# Mutations in a minibinder against the chaperone Skp

The starting design was a 72-residue minibinder against the outer membrane chaperone Skp from a Vulcanimicrobiota bacterium.

Target sequence: MKRLLILTATLAAMAGCSSQPATVATLDVTRIQANWPKFINYSNQLASDTDAIQRSGASVRQKQQQLDALRRRYVSMQDEVTGDVRNAAAQVANDKHLRLVVTRQFVGYGGIDITPDVEKILRITEKPSPKP

Starting design: MTELEKLFGRAAEAVEELVEGRSSAVTTFKKKILLRLMVFPIEGAASNPEERRALRRLQRAIRRGDRILDRQ

Structure prediction before any mutation:
């Protein structure tokens, strides 16, 4: 089957005009997580703290208690990072009159991609795109 | 079905796949943030009843996934 036939079928589906696909913003959270220094620093810190507990001479029970305490300490970092992204995405979506934001990772296509606009608000500087 | 209903259904399935198995502490940290950012309405996103039902199913799947990740 030729590649042009696949593209034609895709355009025909879009021509079917379902209700308001342009009212949904899509956000690539994985891309933000990969390029956001604040998030990368928290992730690296968590990895280091987890490794330290795992490598310690503590008992299995003590290690589990320490990992639980570590998880509780990282809840506020989760909340902070989530709030930063949610607030930036809401600002962009409101500016573009979009009623809903969904992550691109799970929905695949459609909507207006607001990831670059959100990255600008979060002051994320992307590295050059990797070659195919 | 509206496109939004289909989107919420696909997202709910993806949530169940996301939380399958065990994850490292860092991967769990990333997954919880993905779940919390999966979908959020902006400025009173009123939906028809079918879209609201699909959104509720997605929100329930997200809450289940969050509980699963809390146990890791």
């Amino acid at each position: 089957m030729k590649r042009l036939l696949i593209l034609t079928a895709t355009l025909a589906a879009m021509a079917g005009c379902s209700s308001q696909p342009a009212t949904v913003a899509t956000l690539d959270v994985t891309r933000i997580q990969a390029n956001w220094p604040k998030f990368i620093n928290y992730s690296n810190q968590l990895a280091s703290d987890t490794d330290a507990i795992q490598r310690s001479g503590a008992s299995v029970r003590q290690k589990q208690q320490q990992l639980d305490a570590l998880r509780r300490r990282y809840v506020s970092m989760q909340d902070e990072v989530t709030g930063d992204v949610r607030n930036a995405a809401a600002q962009v979506a409101n500016d573009k009159h979009l009623r809903l934001v969904v992550t691109r990772q799970f929905v695949g296509y459609g909507g207006i991609d607001i990831t670059p606009d959100v990255e600008k608000i979060l002051r994320i500087t992307e590295k050059p795109s990797p070659k195919p | 079905m509206t496109e939004l209903e289909k989107l919420f259904g696909r997202a709910a399935e993806a949530v169940e796949e996301l939380v399958e198995g065990r994850s490292s502490a860092v991967t769990t940290f990333k997954k919880k943030i993905l779940l919390r950012l999966m979908v959020f309405p902006i400025e009173g996103a009123a939906s028809n009843p079918e879209e609201r039902r699909a959104l509720r199913r997605l929100q329930r799947a997200i809450r289940r996934g969050d509980r699963i990740l809390d146990r890791q």

The binder's first helix lay against target Leu100, Val102, Phe106 and Val107. Its second helix set Phe29, Ile33 and Leu37 against a largely hydrophobic surface on the target's helices, and the following loop and strand made backbone hydrogen bonds to target Arg99, Val101 and Thr103. All structures and binding effects described here were predicted by a model, not measured. Residues are the binder's unless assigned to the target.

## V26A, F29W and L37K

Given V26A, F29W and L37K, predicted binding dropped sharply, and the mutant could not be placed reliably. In the second helix, Val26 had touched target Leu46 and Ala47, Phe29 had nestled among target Phe39, Tyr42 and Tyr74, and Leu37 had met target Val29 and Val85. Lost packing, crowding or a buried charge could each have been responsible.

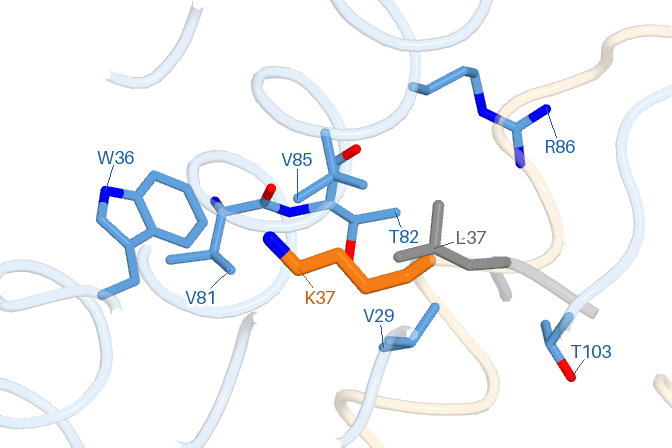
L37K, laid onto the earlier pose near target Val29, Thr82 and Val85, with the old side chain gray, the new one orange and target residues blue. Throughout, dashed lines are the polar contacts of just the one model drawn; only those that persist from model to model count as bonds in the text.

## F29Y and I42V

The next mutant carried F29Y and I42V, and the predicted outcome was a decline in binding. Tyr29 reached target Ser43 but lost target Tyr42, Tyr74 and Met77, perhaps because its hydroxyl suited that pocket poorly. On the strand, the shorter Val42 gave up target Ala90 and Val101.

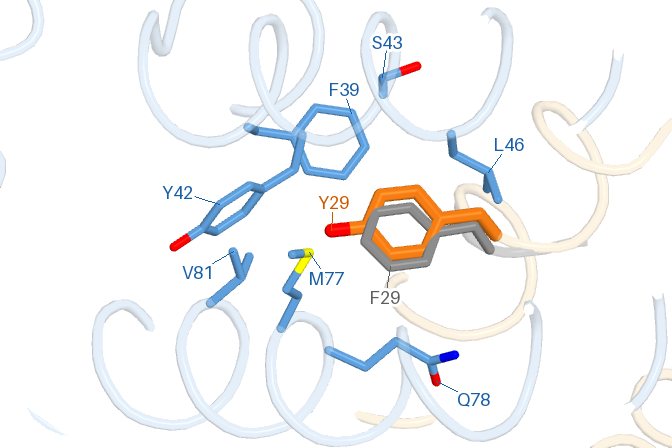
F29Y among target Phe39, Tyr42, Ser43 and Met77.

## R36Q and Q72M

Predicted affinity after R36Q and Q72M stood about level with that of the working design. Gln36 lost the salt bridge to target Asp79 but kept its contacts with target Thr82 and Arg86. At the binder's C-terminus, Met72 gained a backbone hydrogen bond to target Arg71. The salt bridge appeared dispensable, unless that gain offset it.

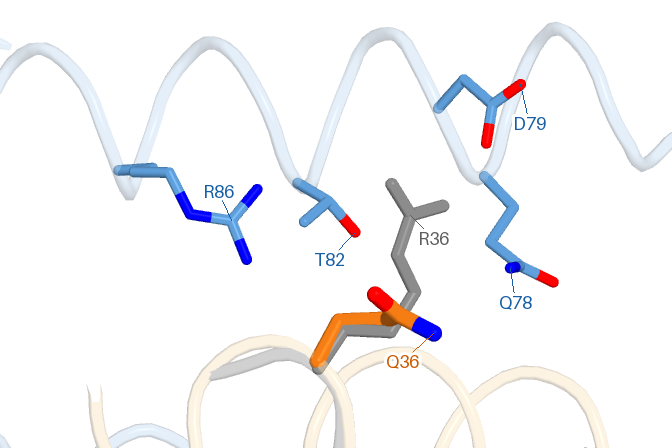
R36Q beside target Asp79, Thr82 and Arg86.

## A11G and I33L

A11G and I33L were predicted to leave the binder holding the target more tightly. Leu33 kept target Phe39 and Val81 and traded target Gln78 for target Val29, Gln33 and Thr82. Gly11 gave up only marginal contact, so a better fit of leucine was the likelier, though unproven, explanation. This mutant became the working design.

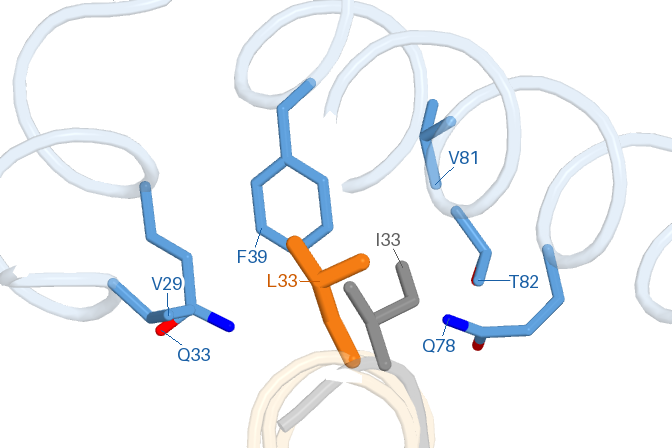
I33L among target Val29, Gln33, Phe39 and Val81.

## K32P and E43R

With K32P and E43R in place, modelled binding was much weaker than for the working design. Pro32 still touched target Gln78, and Arg43 lay along target Arg99, but Ala25 and Val26 came away from target Leu46. Proline lacks the amide hydrogen that helical bonding requires and may have distorted the second helix.

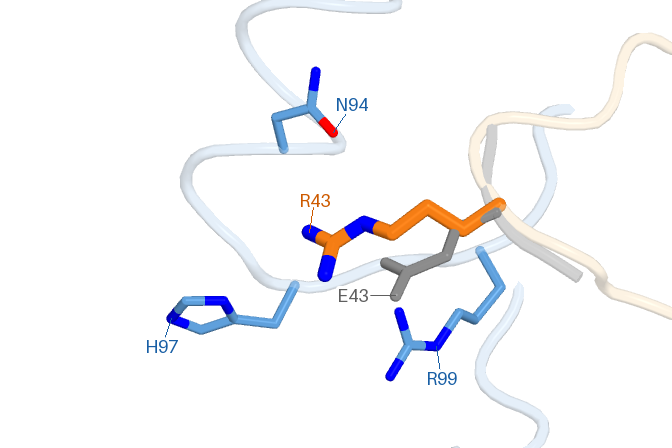
E43R near target Asn94, His97 and Arg99.

## R10F and K30L

For R10F and K30L, computed binding was lower. Arg10 had only grazed the target, and Phe10 found no lasting contact. Leu30 kept the backbone hydrogen bond to target Gln33 but no longer packed against it, suggesting that lysine's long, flexible chain suited this polar neighbor better. Leu7 also lost target Val102.

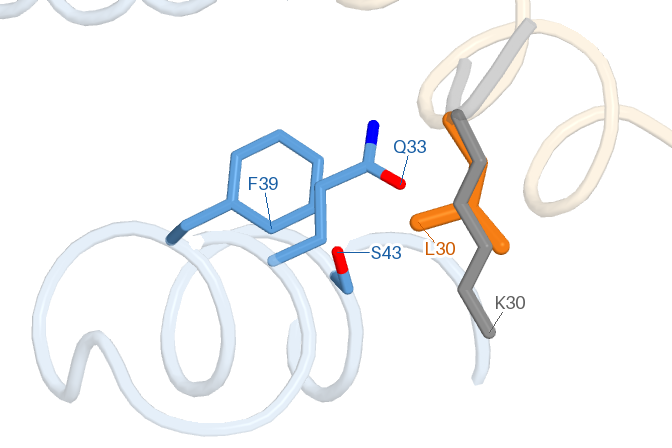
K30L beside target Gln33 and Phe39.

## L4V, K30V and F40Y

Predicted binding fell with L4V, K30V and F40Y. Val30 lost the backbone hydrogen bond to target Gln33, and valine's branched side chain is generally unfavorable in a helix. Tyr40 remained paired with target Val101 but left target Ala89, while position 4 stayed peripheral. No single cause could be separated.

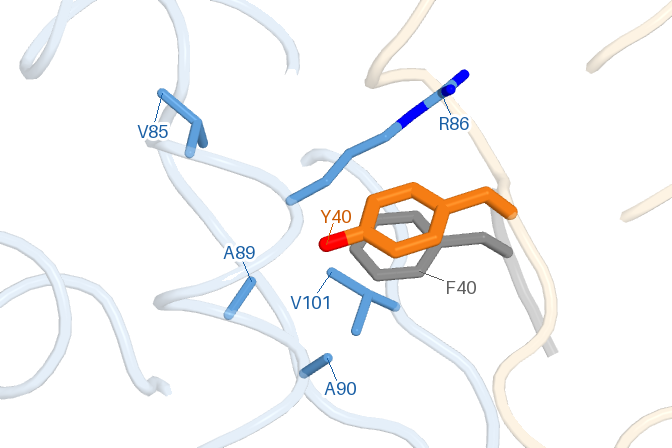
F40Y near target Arg86, Ala89 and Val101.

## L33K, L34P and F40Y

When L33K, L34P and F40Y were combined, the outcome was a steep decline in predicted binding, with no dependable pose. Leu33 and Leu34 had both rested on target Val29. Placing a charge on that hydrophobic surface and a proline in the helix probably mattered more than Tyr40, which had allowed a pose in the previous mutant.

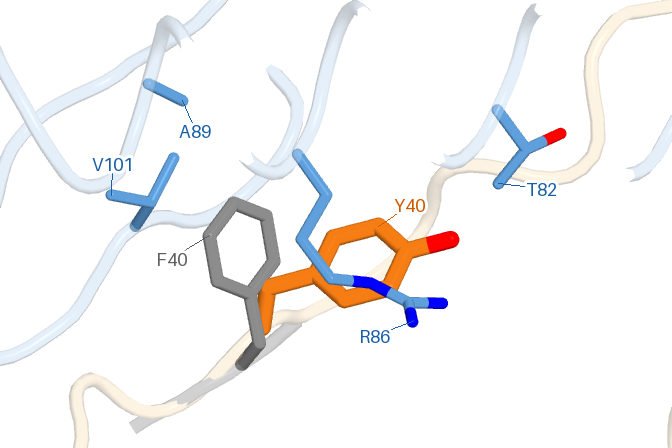
F40Y near target Thr82, Arg86, Ala89 and Val101.

## L7M, A25F and I42L

After L7M, A25F and I42L, expected affinity roughly matched that of the working design. The larger Phe25 extended beyond target Leu46 to target Leu67, Leu70 and Arg71. Meanwhile, Met7 lost target Tyr109, and Leu42 lost target Ala93 and Val101. The gains and losses may have cancelled.

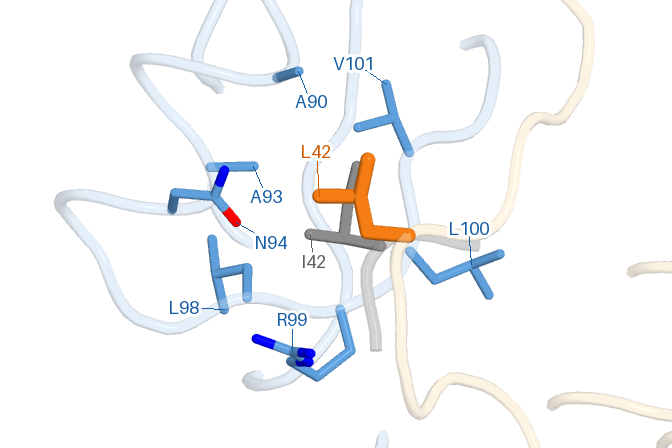
I42L near target Ala90, Ala93, Arg99 and Val101.

## A25I and L33Q

A25I and L33Q left the binder holding the target about as tightly, by prediction. Ile25 added target Thr50 and Arg71. Gln33 retained much of leucine's packing and hydrogen-bonded to target Gln33 and the backbone of target Val81. The site thus seemed to accept a neutral polar group that found partners.

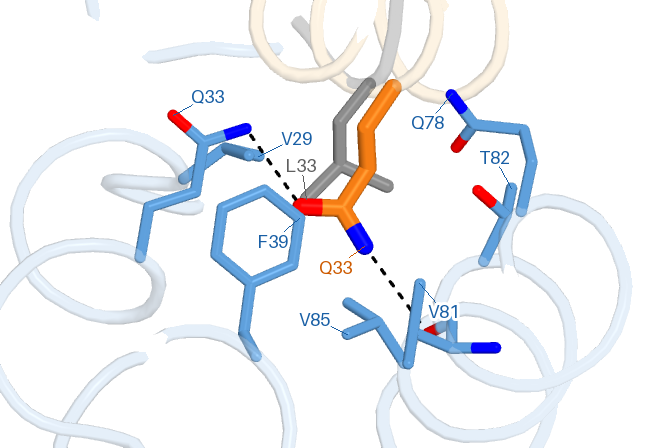
L33Q among target Val29, Gln33, Phe39 and Val81.

## L4A and F40W

With L4A and F40W in place, predicted binding was weaker than for the working design. Ala4 lost an already faint contact. Trp40 held target Ala89 and Val101 but not target Arg86, and nearby Ile42 came away from target Ala90, Ala93 and Val101. The bulky indole may have unsettled the strand.

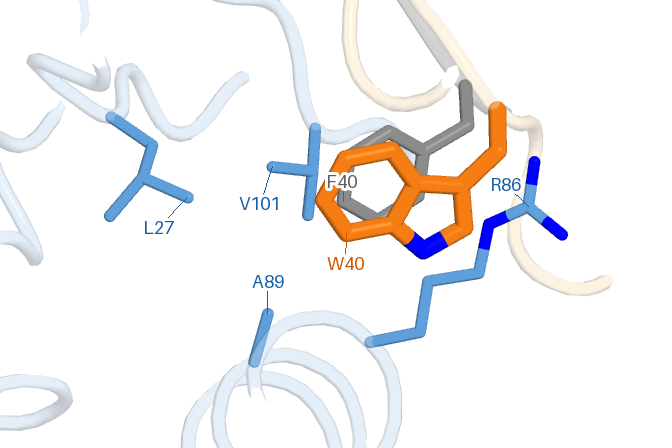
F40W near target Leu27, Arg86, Ala89 and Val101.

## F29L, L34D and M38Y

For F29L, L34D and M38Y, computed binding was far lower, and no trustworthy complex emerged. Leu29 removed the ring from the target's aromatic pocket, Asp34 put a charge where leucine had met target Val29 and Phe106, and Tyr38 replaced another partner of target Phe106. Any of these could have undermined the interface.

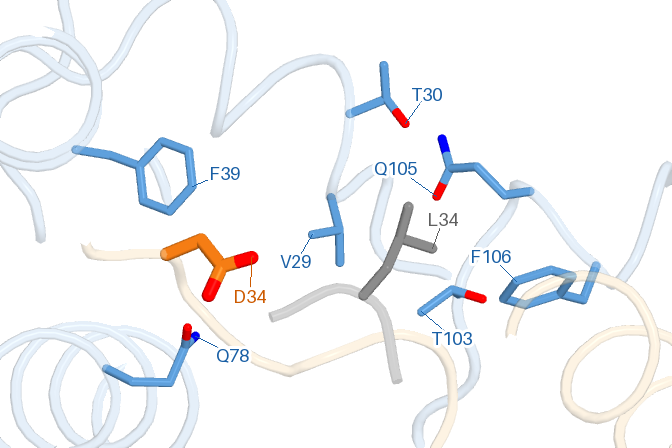
L34D, laid onto the earlier pose near target Val29, Gln105 and Phe106.

## G11L, F40V and G44N

Given G11L, F40V and G44N, predicted binding rose. Where glycine had made no lasting contact, Leu11 packed against target Val102 and Phe106. Val40 shed some packing but kept the backbone pairing with target Val101, and Asn44 lost a hydrogen bond to target Arg99. The new hydrophobic contact and valine's preference for strands may both have helped. All three mutations entered the working design.

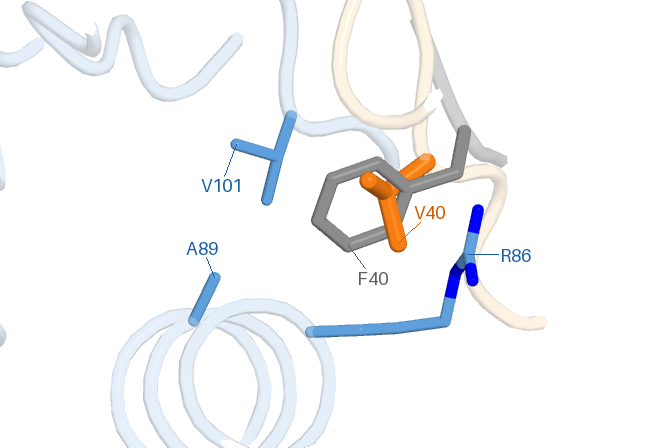
F40V near target Arg86, Ala89 and Val101.

## L7F and K30P

L7F and K30P were introduced next, and the modelled outcome was a decline in binding. Phe7 added target Val107 and Tyr109, while Pro30 stopped packing against target Gln33. The broader contacts did not explain the decline, but proline may have strained the helix beside Phe29.

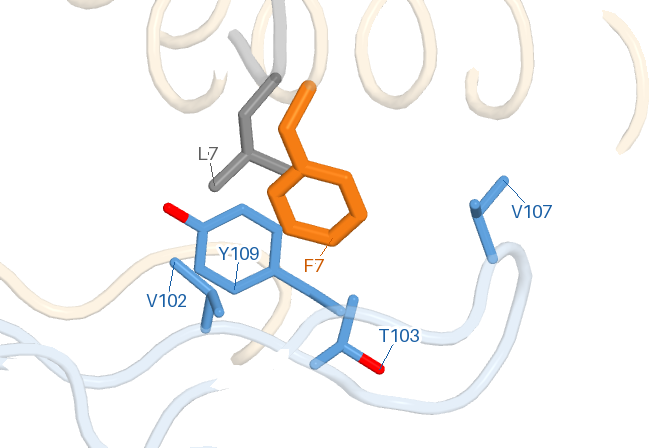
L7F near target Val102, Val107 and Tyr109.

## A14V, R36H and I42L

Predicted affinity after A14V, R36H and I42L stayed close to that of the working design. Val14 still touched target Phe106, and Leu42 reproduced the contacts of isoleucine. His36 gave up the salt bridge to target Asp79, again at no evident cost.

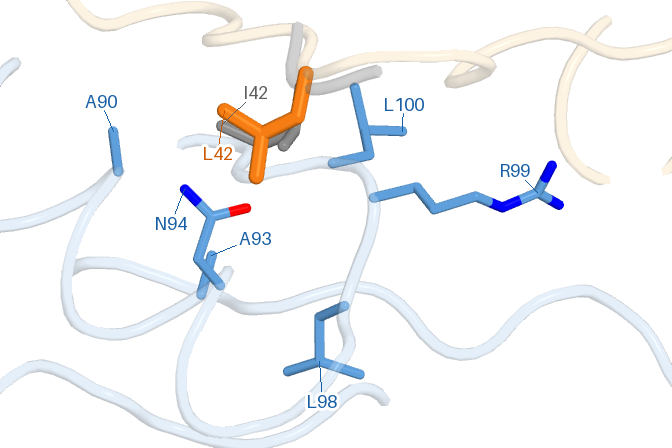
I42L near target Ala90, Ala93 and Arg99.

## A14G, P41F and E43K

A14G, P41F and E43K left the binder with a tighter predicted hold on the target. Pro41 had scarcely reached the target, whereas Phe41 covered target Ala90, Ala93, Arg99 and Val101, partly taking over from Ile42. It also made a backbone hydrogen bond with target Val101, and Lys43 made one with target Arg99. Gly14 largely withdrew from target Phe106. Better strand pairing and the new ring plausibly accounted for the gain, and the three mutations joined the working design.

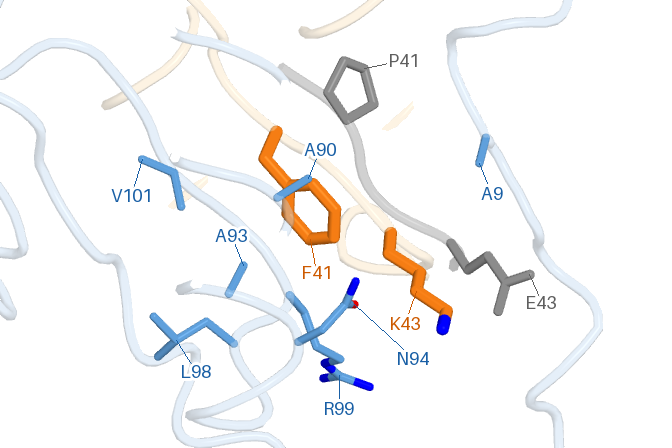
P41F and E43K near target Ala90, Ala93, Arg99 and Val101.

## E17R, I42M and A45K

With E17R, I42M and A45K in place, computed binding was about the same as for the working design. Arg17 merely brushed target Phe106, as glutamate had, and Met42 preserved the contact with target Leu100. Lys45 left target Arg99 while Lys43 settled against it, perhaps compensating.

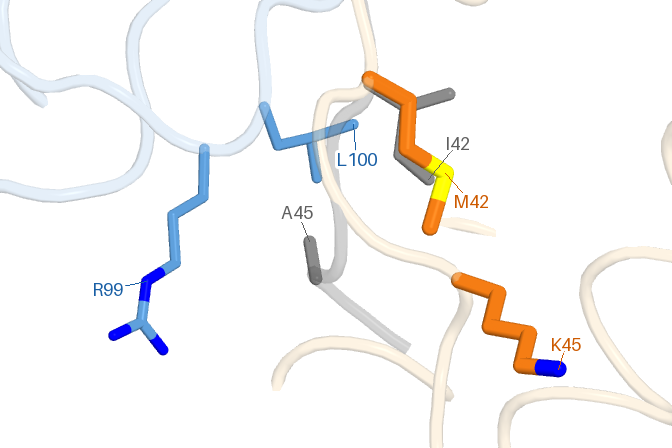
I42M and A45K near target Arg99 and Leu100.

## L34V and R36M

For L34V and R36M, predicted binding was essentially steady. Val34 kept target Val29 but lost target Thr103, Gln105 and Phe106. Met36 retained only the backbone hydrogen bond to target Arg86. The lost contacts apparently contributed little.

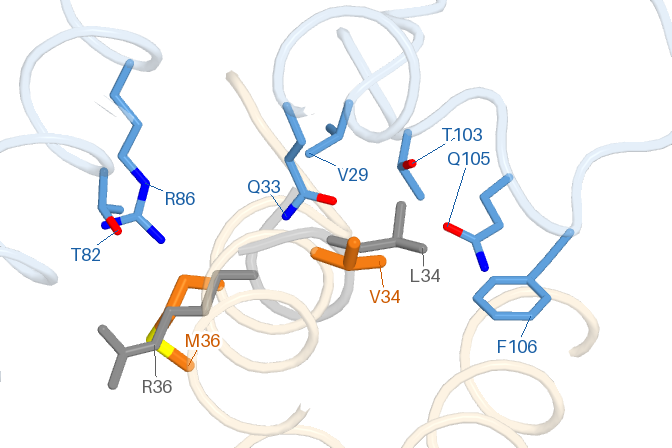
L34V and R36M near target Val29, Thr82, Arg86 and Phe106.

## K43R, L55E and Q59E

Predicted binding stayed roughly level with K43R, L55E and Q59E. Arg43 kept the backbone pairing with target Arg99 and added a hydrogen bond to target Asn94, while the third-helix glutamates remained clear of the target. This tolerance of arginine pointed to K32P as the likelier cause of the earlier large drop with E43R.

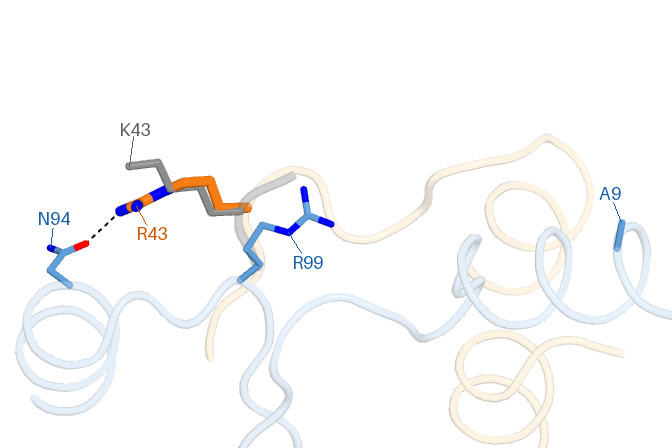
K43R near target Asn94 and Arg99.

## The final design

The best design overall came from the A14G, P41F and E43K mutant and also carried A11L, I33L, F40V and G44N relative to the start. Its predicted binding was far stronger than the starting design's, and its interface was modelled with confidence.

Final design: MTELEKLFGRLAEGVEELVEGRSSAVTTFKKKLLLRLMVVFIKNAASNPEERRALRRLQRAIRRGDRILDRQ

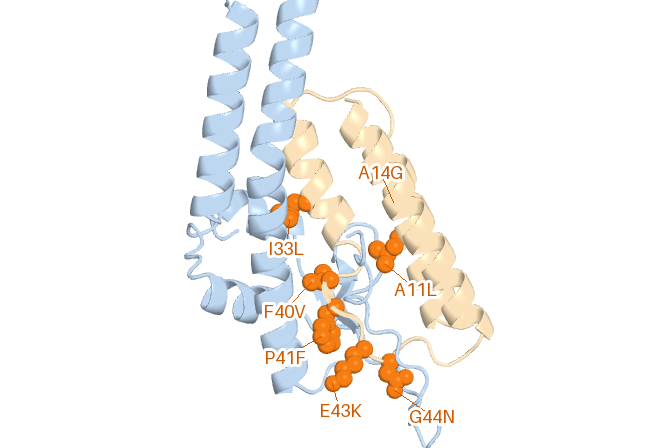
The final complex, with the target pale blue, the binder pale orange and side chains that differ from the start as orange spheres.

## What the target wanted from a binder

The predictions favored an unbroken second helix with phenylalanine at position 29, in the pocket around target Phe39, Tyr42 and Tyr74, and leucines at 33, 34 and 37 around target Val29. Glutamine at 33 and valine at 34 were tolerated. Lysine was best retained at 30, since every mutant that replaced it fared worse.

Along target Arg99 to Thr103, the predictions favored backbone pairing through positions 38, 40, 41 and 43, with a compact valine at 40 and phenylalanine at 41 covering target Ala90 and Ala93. Leucines at 7 and 11 added hydrophobic packing on target Val102 and Val107. Position 36 did not appear to need its charge, and larger side chains at 25 brought no net gain.

The predictions argued against prolines in the second helix, charges at 33, 34 or 37, replacement of Phe29, and rings larger than phenylalanine at 40. Because the mutations were always tested in groups, these preferences remained inferences.